A histidine stands on one helix of our target, with an arginine one turn away and a leucine one turn in the other direction. The target is ParE, a plasmid stabilization system protein from Verrucomicrobiota, and the site runs from that helix across a neighbouring one to a strand near the N-terminus.

Here is the target sequence: MGLSVILTPQAIEDLSGIVRRIATDSPDRARAFGHALLDAALAIDPFPARGRMVPEAGDPAVREVLHGDYRIIYEVHRNPDAVYVLRFWHGARGTPHLPPA

And here is our starting binder, a nanobody of 120 residues: QVQLQESGGGLVQAGGSLRLSCAASGSTFGILFMGWYRQAPGKEREQVAGITGDSRTYYADSVKGRFTISRDNDTVYLQMNSLKPEDTAVYYCAALVSDSRLSGGAVAYWGQGTQVTVSS

Predicted structure:
Amino acid sequence: MGLSVILTPQAIEDLSGIVRRIATDSPDRARAFGHALLDAALAIDPFPARGRMVPEAGDPAVREVLHGDYRIIYEVHRNPDAVYVLRFWHGARGTPHLPPA
Amino acid sequence: QVQLQESGGGLVQAGGSLRLSCAASGSTFGILFMGWYRQAPGKEREQVAGITGDSRTYYADSVKGRFTISRDNDTVYLQMNSLKPEDTAVYYCAALVSDSRLSGGAVAYWGQGTQVTVSS
């Protein structure tokens, strides 16, 4: 019984937007990057807590891992244990909007 | 480029079963993830279940033990057992596609939705 990783609708749309933007310049790079971002998100293991806290969230359950210039922002849930991927966010875009999981 | 067509929704009594299907047409190469989401009136769309290209499965707590996602090539299914009135929603299929041949490089596609209504 593995840990559940849930891709929120916002995260799905974020990933789609990122890939579409890159594809205008390089479809092959967009494909490779989309695979890598998705795989990184699905591989998140909240125990031990390896992602760093998101400073602007102010909530220790909200964590991130970095992949290139992108932040994969997620929330850790317990009982049952799950990871909710909230956003894929470019680091240069400033403060992300963090919807409820 | 890619079109998703849901089917199998309908009206069912509590305790009953339904099987949803989602067929992907267009580019069938490079599908990374397919999933089922649902939206009840006045609520946000939530993930119900997901399946990766290598057949790992993921479920929301509210459906664990009752729903089973499965995949056969470019078709994903959701077997819904022990249905409750709380499961009443429009169910949407989503697919993440990463095919370098896709114009515009879109990754996410959504179906039009299929209504599931569970009467008490």

Every structure here is a model, and whether a mutation helps or hurts binding is a computed prediction that no experiment has checked. Residues are numbered sequentially along each chain, without an antibody numbering scheme. Each mutant is made from the best design so far, which I call the baseline, and is compared with it.

We begin in the binder's CDR3 with S100F, and the modelled interaction gets much weaker. The serine only grazes the target's P27 and R31, and with phenylalanine the complex can no longer be placed reliably. Perhaps this edge of the site suits a small polar group better than a large ring.

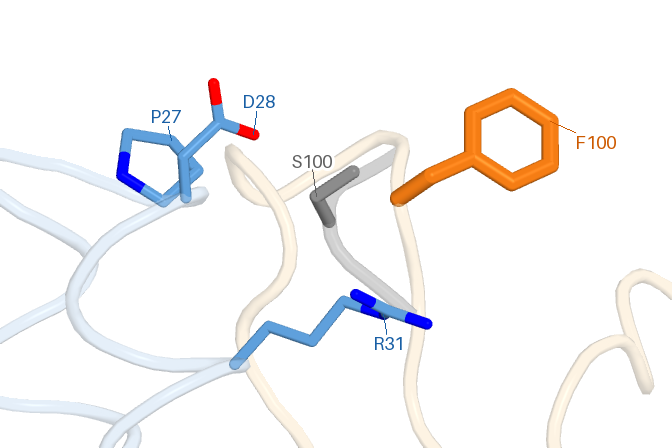
S100F laid onto the earlier design's pose near target P27, D28 and R31, with the old side chain gray, the new one orange and the target's residues blue. Dashes in these pictures mark polar contacts in a single prediction; the text follows the consensus of the predictions, so the two can differ.

L32I, in CDR1, is strongly disfavored by the calculation. The leucine rests against the target's H35 and L38, whereas the isoleucine mutant finds no dependable binding mode. The two side chains are isomers, so I suspect shape: isoleucine branches right beside the backbone.

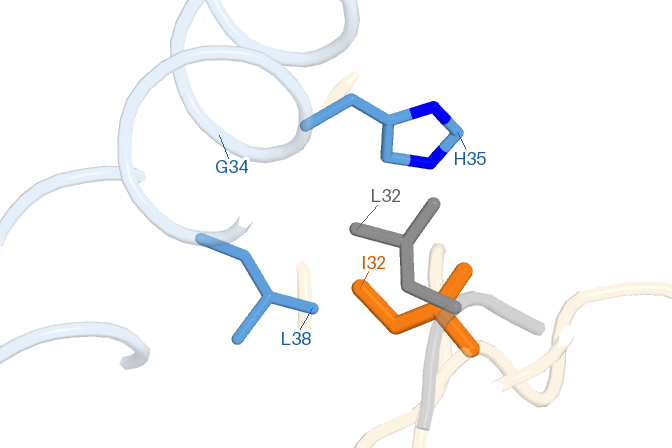
L32I beside target G34, H35 and L38.

Next comes F33D, also in CDR1, which is expected to be a much weaker binder. The phenylalanine lies against the target's L7, and with aspartate the model cannot settle on a pose. Putting a charge where a ring covered a leucine is probably costly, since a carboxylate gives up water and gets little back.

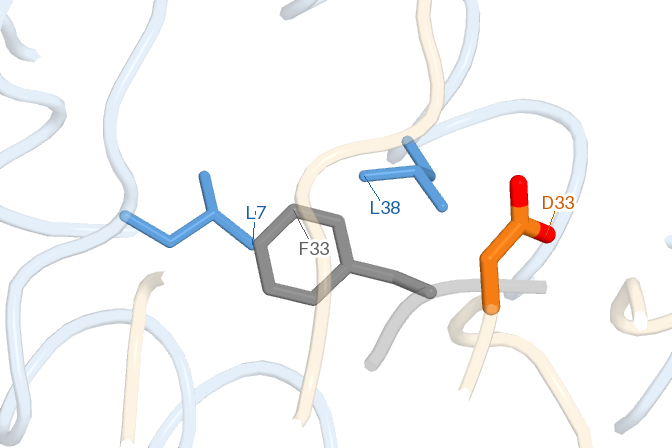
F33D with target L7 and L38.

With L32Q, the modelled interaction gets stronger. The glutamine gives up leucine's contact with target L38, but stays against H35 and now hydrogen-bonds to it. Like leucine, and unlike isoleucine, it has no branch next to the backbone, and its amide plausibly suits a histidine neighbour. L32Q joins the baseline.

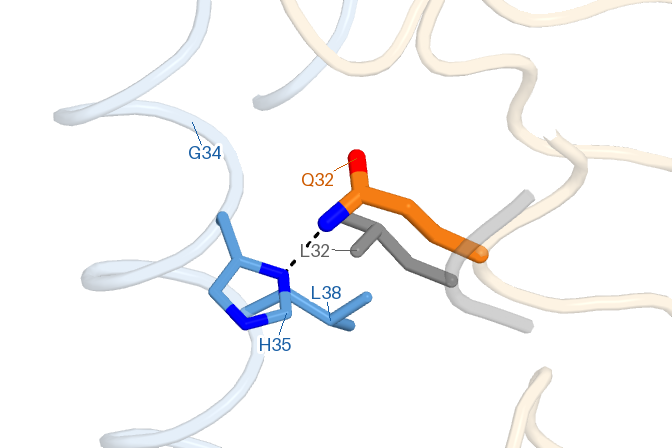
L32Q next to target G34, H35 and L38.

Over in CDR2, Y58K is predicted to destabilize the complex severely. The tyrosine sits against the target's V5 and L42, while lysine only brushes those two and L3. A flexible, charged chain seems a poor substitute for a broad ring on this nonpolar patch.

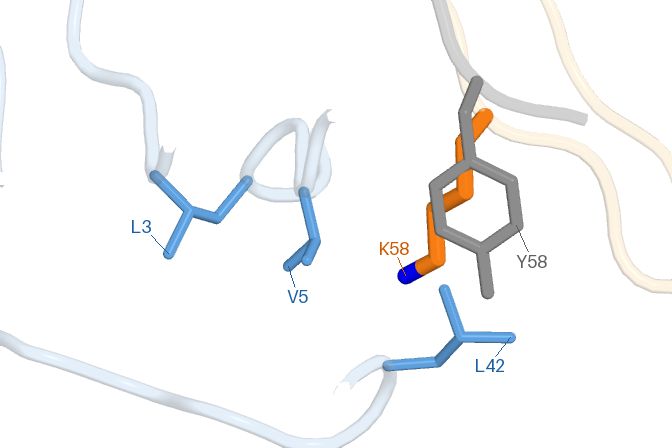
Y58K among target L3, V5 and L42.

S98D, in CDR3, is predicted to stabilize the complex. Serine makes only a glancing contact with the target's R31. Aspartate forms a salt bridge with that arginine, and it also lies against H35 and hydrogen-bonds to it. Elsewhere, the binder's A106 gains contact with target G34, while Q32 loses its hydrogen bond to H35. The likely benefit is a carboxylate placed where both arginine and histidine can reach it. The baseline is now L32Q/S98D.

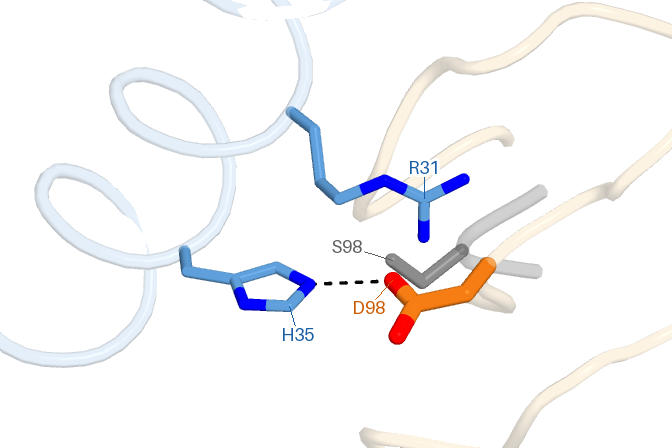
S98D with target R31 and H35.

Further along CDR3, A108W makes the modelled interaction far weaker. The alanine hydrogen-bonds through its backbone to the target's S16, and the tryptophan mutant has no trustworthy pose. A backbone bond needs a close approach, which so large a side chain may prevent.

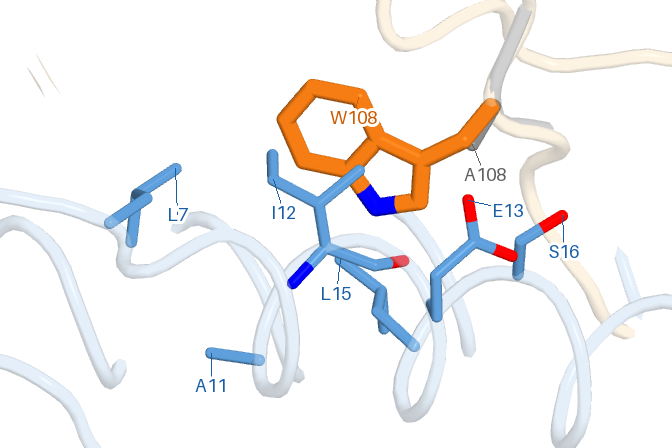
A108W laid onto the earlier design's pose, with target L7, A11, I12, E13, L15 and S16.

The calculation heavily disfavors F33T. In this baseline the phenylalanine touches both L7 and I12 of the target, and with threonine the binding mode becomes uncertain. Threonine is neutral, so charge alone is unlikely to explain the aspartate result. Both mutations remove a large nonpolar surface.

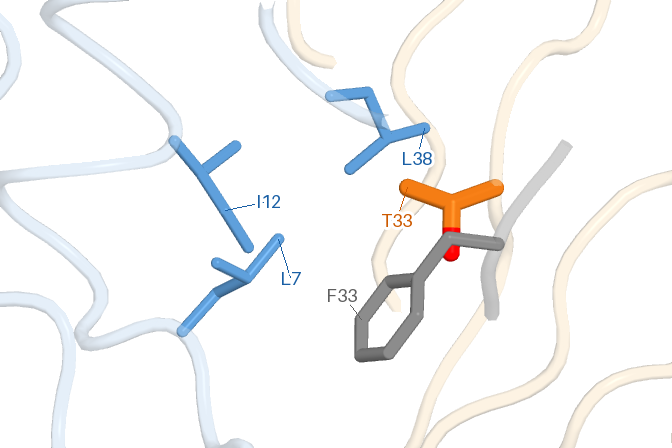
F33T with target L7, I12 and L38.

L96I, near the start of CDR3, is expected to be a weaker binder. Leucine and isoleucine both meet the target's I12, L15 and L38, so the contacts do not explain the difference. The altered branching may simply fit less comfortably.

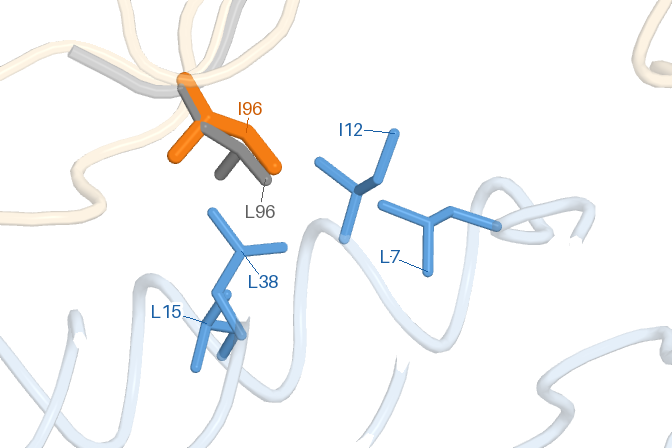
L96I amid target L7, I12, L15 and L38.

When we make G105Y, also in CDR3, the modelled interaction weakens. The glycine skims the target's V19, A30, R31 and H35. Tyrosine makes fuller contact with V19, A23 and A30, but the binder's A106 loses touch with target G34. The ring may gain its contacts at the expense of how the loop sits.

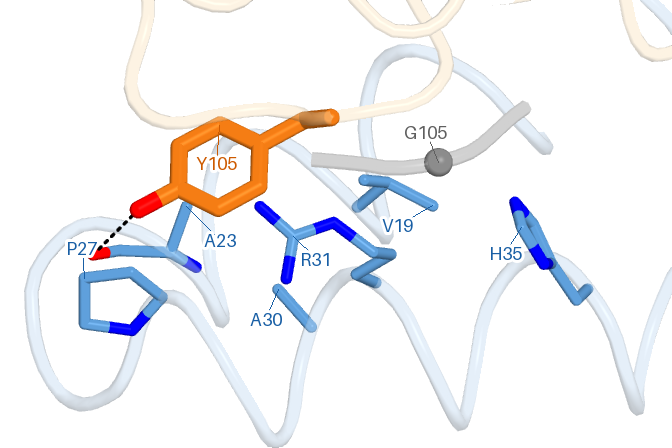
G105Y with target V19, A23, P27, A30, R31 and H35.

One residue earlier, G104M leaves the predicted binding essentially unchanged. This glycine lightly touches target V19 and R31, and methionine reaches across V19, R20 and A23, while the binder's S103 loses contact with target P27. Gain and loss may cancel, and the baseline keeps its glycine.

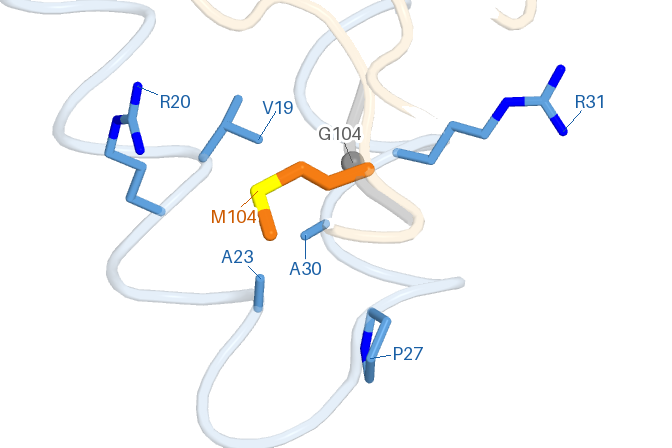
G104M with target V19, R20, A23, P27, A30 and R31.

L96W is predicted to destabilize the complex greatly. Where leucine nestles among the target's I12, L15 and L38, tryptophan leaves the model without a reliable arrangement. Taken with isoleucine, this suggests a snug space that is particular about size and shape.

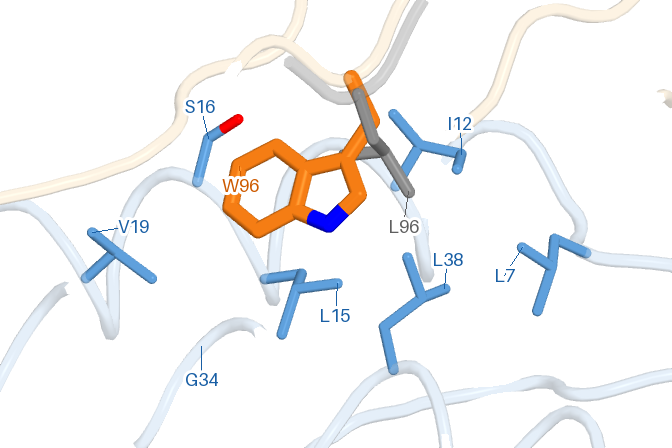
L96W with target L7, I12, L15, S16, V19, G34 and L38.

G105W is disfavored by the calculation. In place of glycine's light contacts, tryptophan leans on the target's P27, A30 and R31, and the binder's Q32 recovers its hydrogen bond to target H35. Yet the binder's A106 again comes away from target G34. Tyrosine and tryptophan share that loss, so I infer that the loop needs glycine's small size or flexibility here.

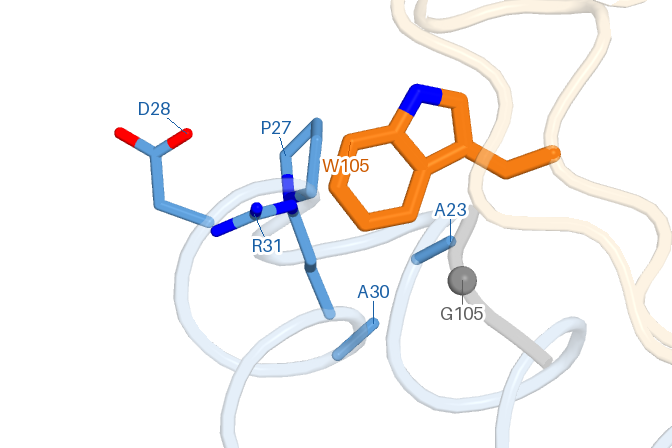
G105W, with the old binder laid onto the new pose, near target A23, P27, D28, A30 and R31.

Now Y59H, in CDR2, which is expected to be a stronger binder. The tyrosine is only marginally in contact with target S4 and I6, and histidine just grazes I6, so its own contacts do not account for the gain. Elsewhere, the binder's Q47 picks up target T8 and Y84, and its R56 picks up target L3. The smaller ring may let this face settle more closely. We carry L32Q/S98D/Y59H forward.

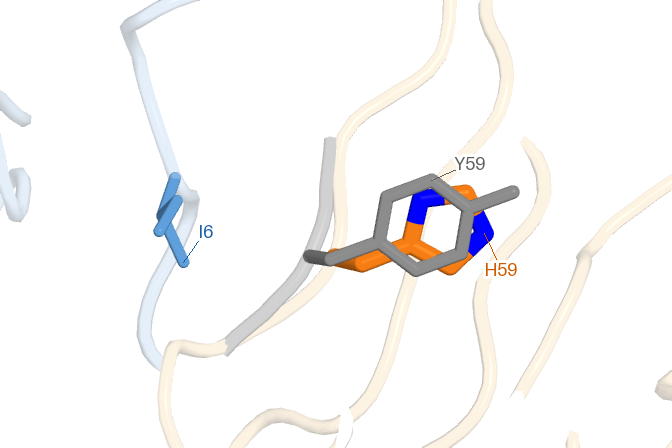
Y59H beside target I6.

With R56V, in the same loop, the modelled interaction gets weaker. Arginine lies against the target's L3, while valine keeps no consistent contact with the target. The binder's T57 also loses its backbone hydrogen bond with L3, and its Y58 loses contact with that leucine. Arginine's long side chain may help hold the target's N-terminal segment alongside CDR2.

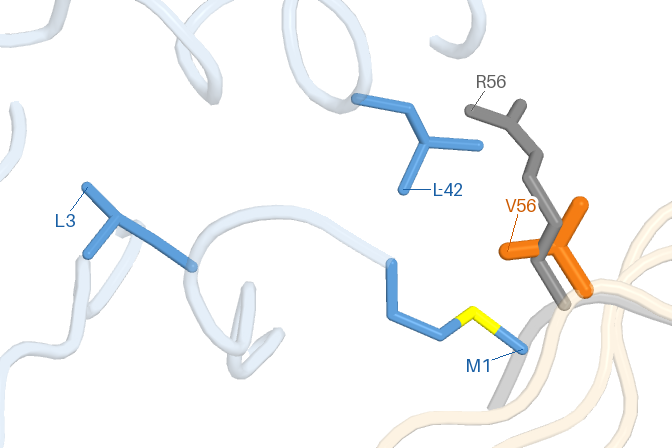
R56V with target M1, L3 and L42.

Next door, T57N makes no real difference to the calculation. Threonine and asparagine form the same backbone-to-backbone hydrogen bond with target L3, which presumably explains why the swap matters so little. The baseline keeps threonine.

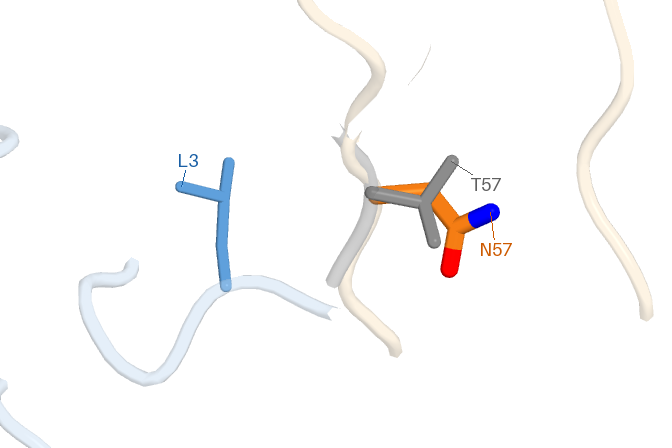
T57N beside target L3.

F33Y is predicted to destabilize the complex. Tyrosine keeps phenylalanine's contacts with target L7 and I12, reaches L42, and adds a hydrogen bond to the L7 backbone. The binder's Y58 gains target S4 and L42 but loses I6, and its D61 gains a backbone hydrogen bond to target Y84. Meanwhile, the binder's R56 and T57 both lose their hold on target L3. The ring apparently preserves a pose that aspartate and threonine could not, but making room for the hydroxyl may shift CDR2 unfavorably.

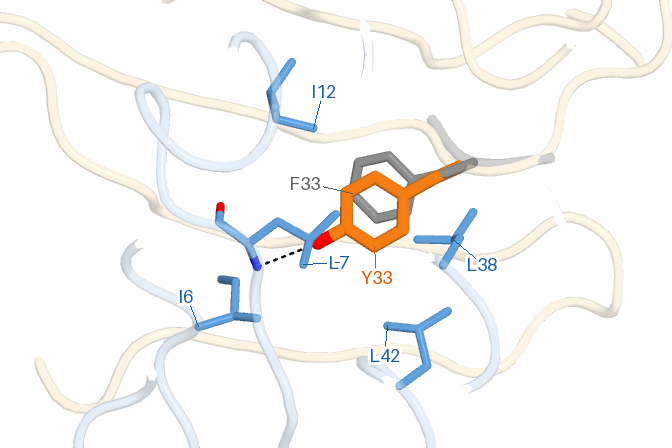
F33Y with target I6, L7, I12, L38 and L42.

L96I, made this time on the baseline containing Y59H, is expected to be a much weaker binder. Here leucine contacts target I12 and L38, and isoleucine adds L15. The binder's W110 gains contact with target E13, while its A106 loses L15. These small shifts do not explain so large a drop, but leucine is preferred on both backgrounds.

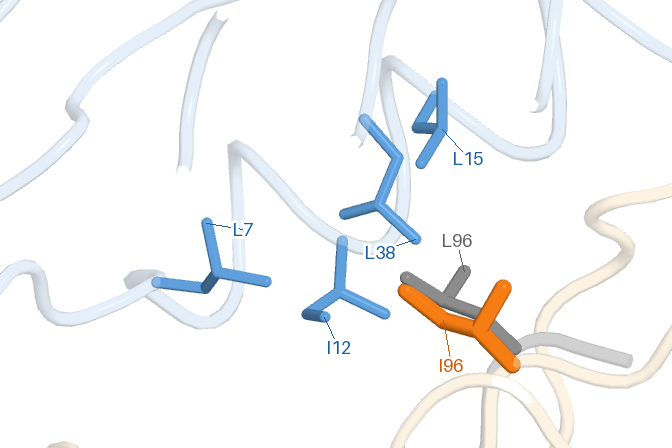
L96I with target L7, I12, L15 and L38.

The best design overall, then, is L32Q/S98D/Y59H. It is expected to be a much stronger binder than the starting nanobody, and its interface is modelled with confidence.

Here is its sequence: QVQLQESGGGLVQAGGSLRLSCAASGSTFGIQFMGWYRQAPGKEREQVAGITGDSRTYHADSVKGRFTISRDNDTVYLQMNSLKPEDTAVYYCAALVDDSRLSGGAVAYWGQGTQVTVSS

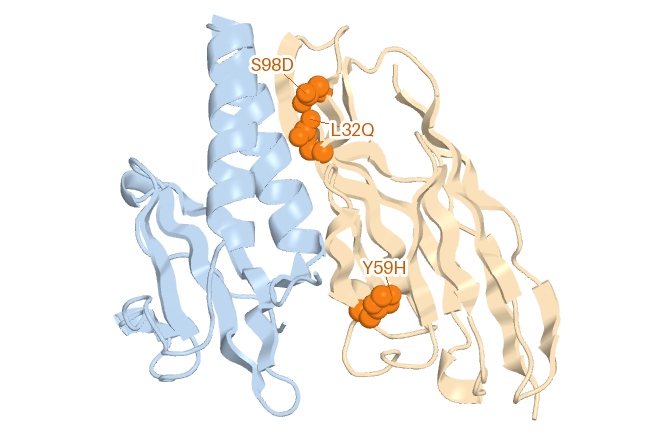
The whole final complex, with the target pale blue, the binder pale orange and the side chains that differ from the start as orange spheres.

So what does this target want? At its R31 and H35, the predictions favor polar partners: aspartate at binder position 98, which engages both, and glutamine at 32, which rests against the histidine. On the nonpolar surface formed by target L7, I12 and L38, they favor a closely matched fit, with phenylalanine at binder position 33 and leucine at 96.

Along the target's N-terminal segment, the calculation prefers the binder's long arginine at 56, tyrosine at 58 and histidine at 59, the last probably acting indirectly. Position 57 works through its backbone and accepts threonine or asparagine. The binder's framework also carries part of the modelled interface, with Y37, R45, Q47 and W110 meeting the target from I6 to E13, though these were not varied.

The predictions argue against large aromatic side chains at binder positions 96, 100, 105 and 108, isoleucine at 32 or 96, and replacing the rings at 33 and 58 with the small or charged residues tried. Even an added hydroxyl at 33 is disfavored. In these models, a new contact is worth having when it suits the target's chemistry and leaves the neighbouring loops well seated.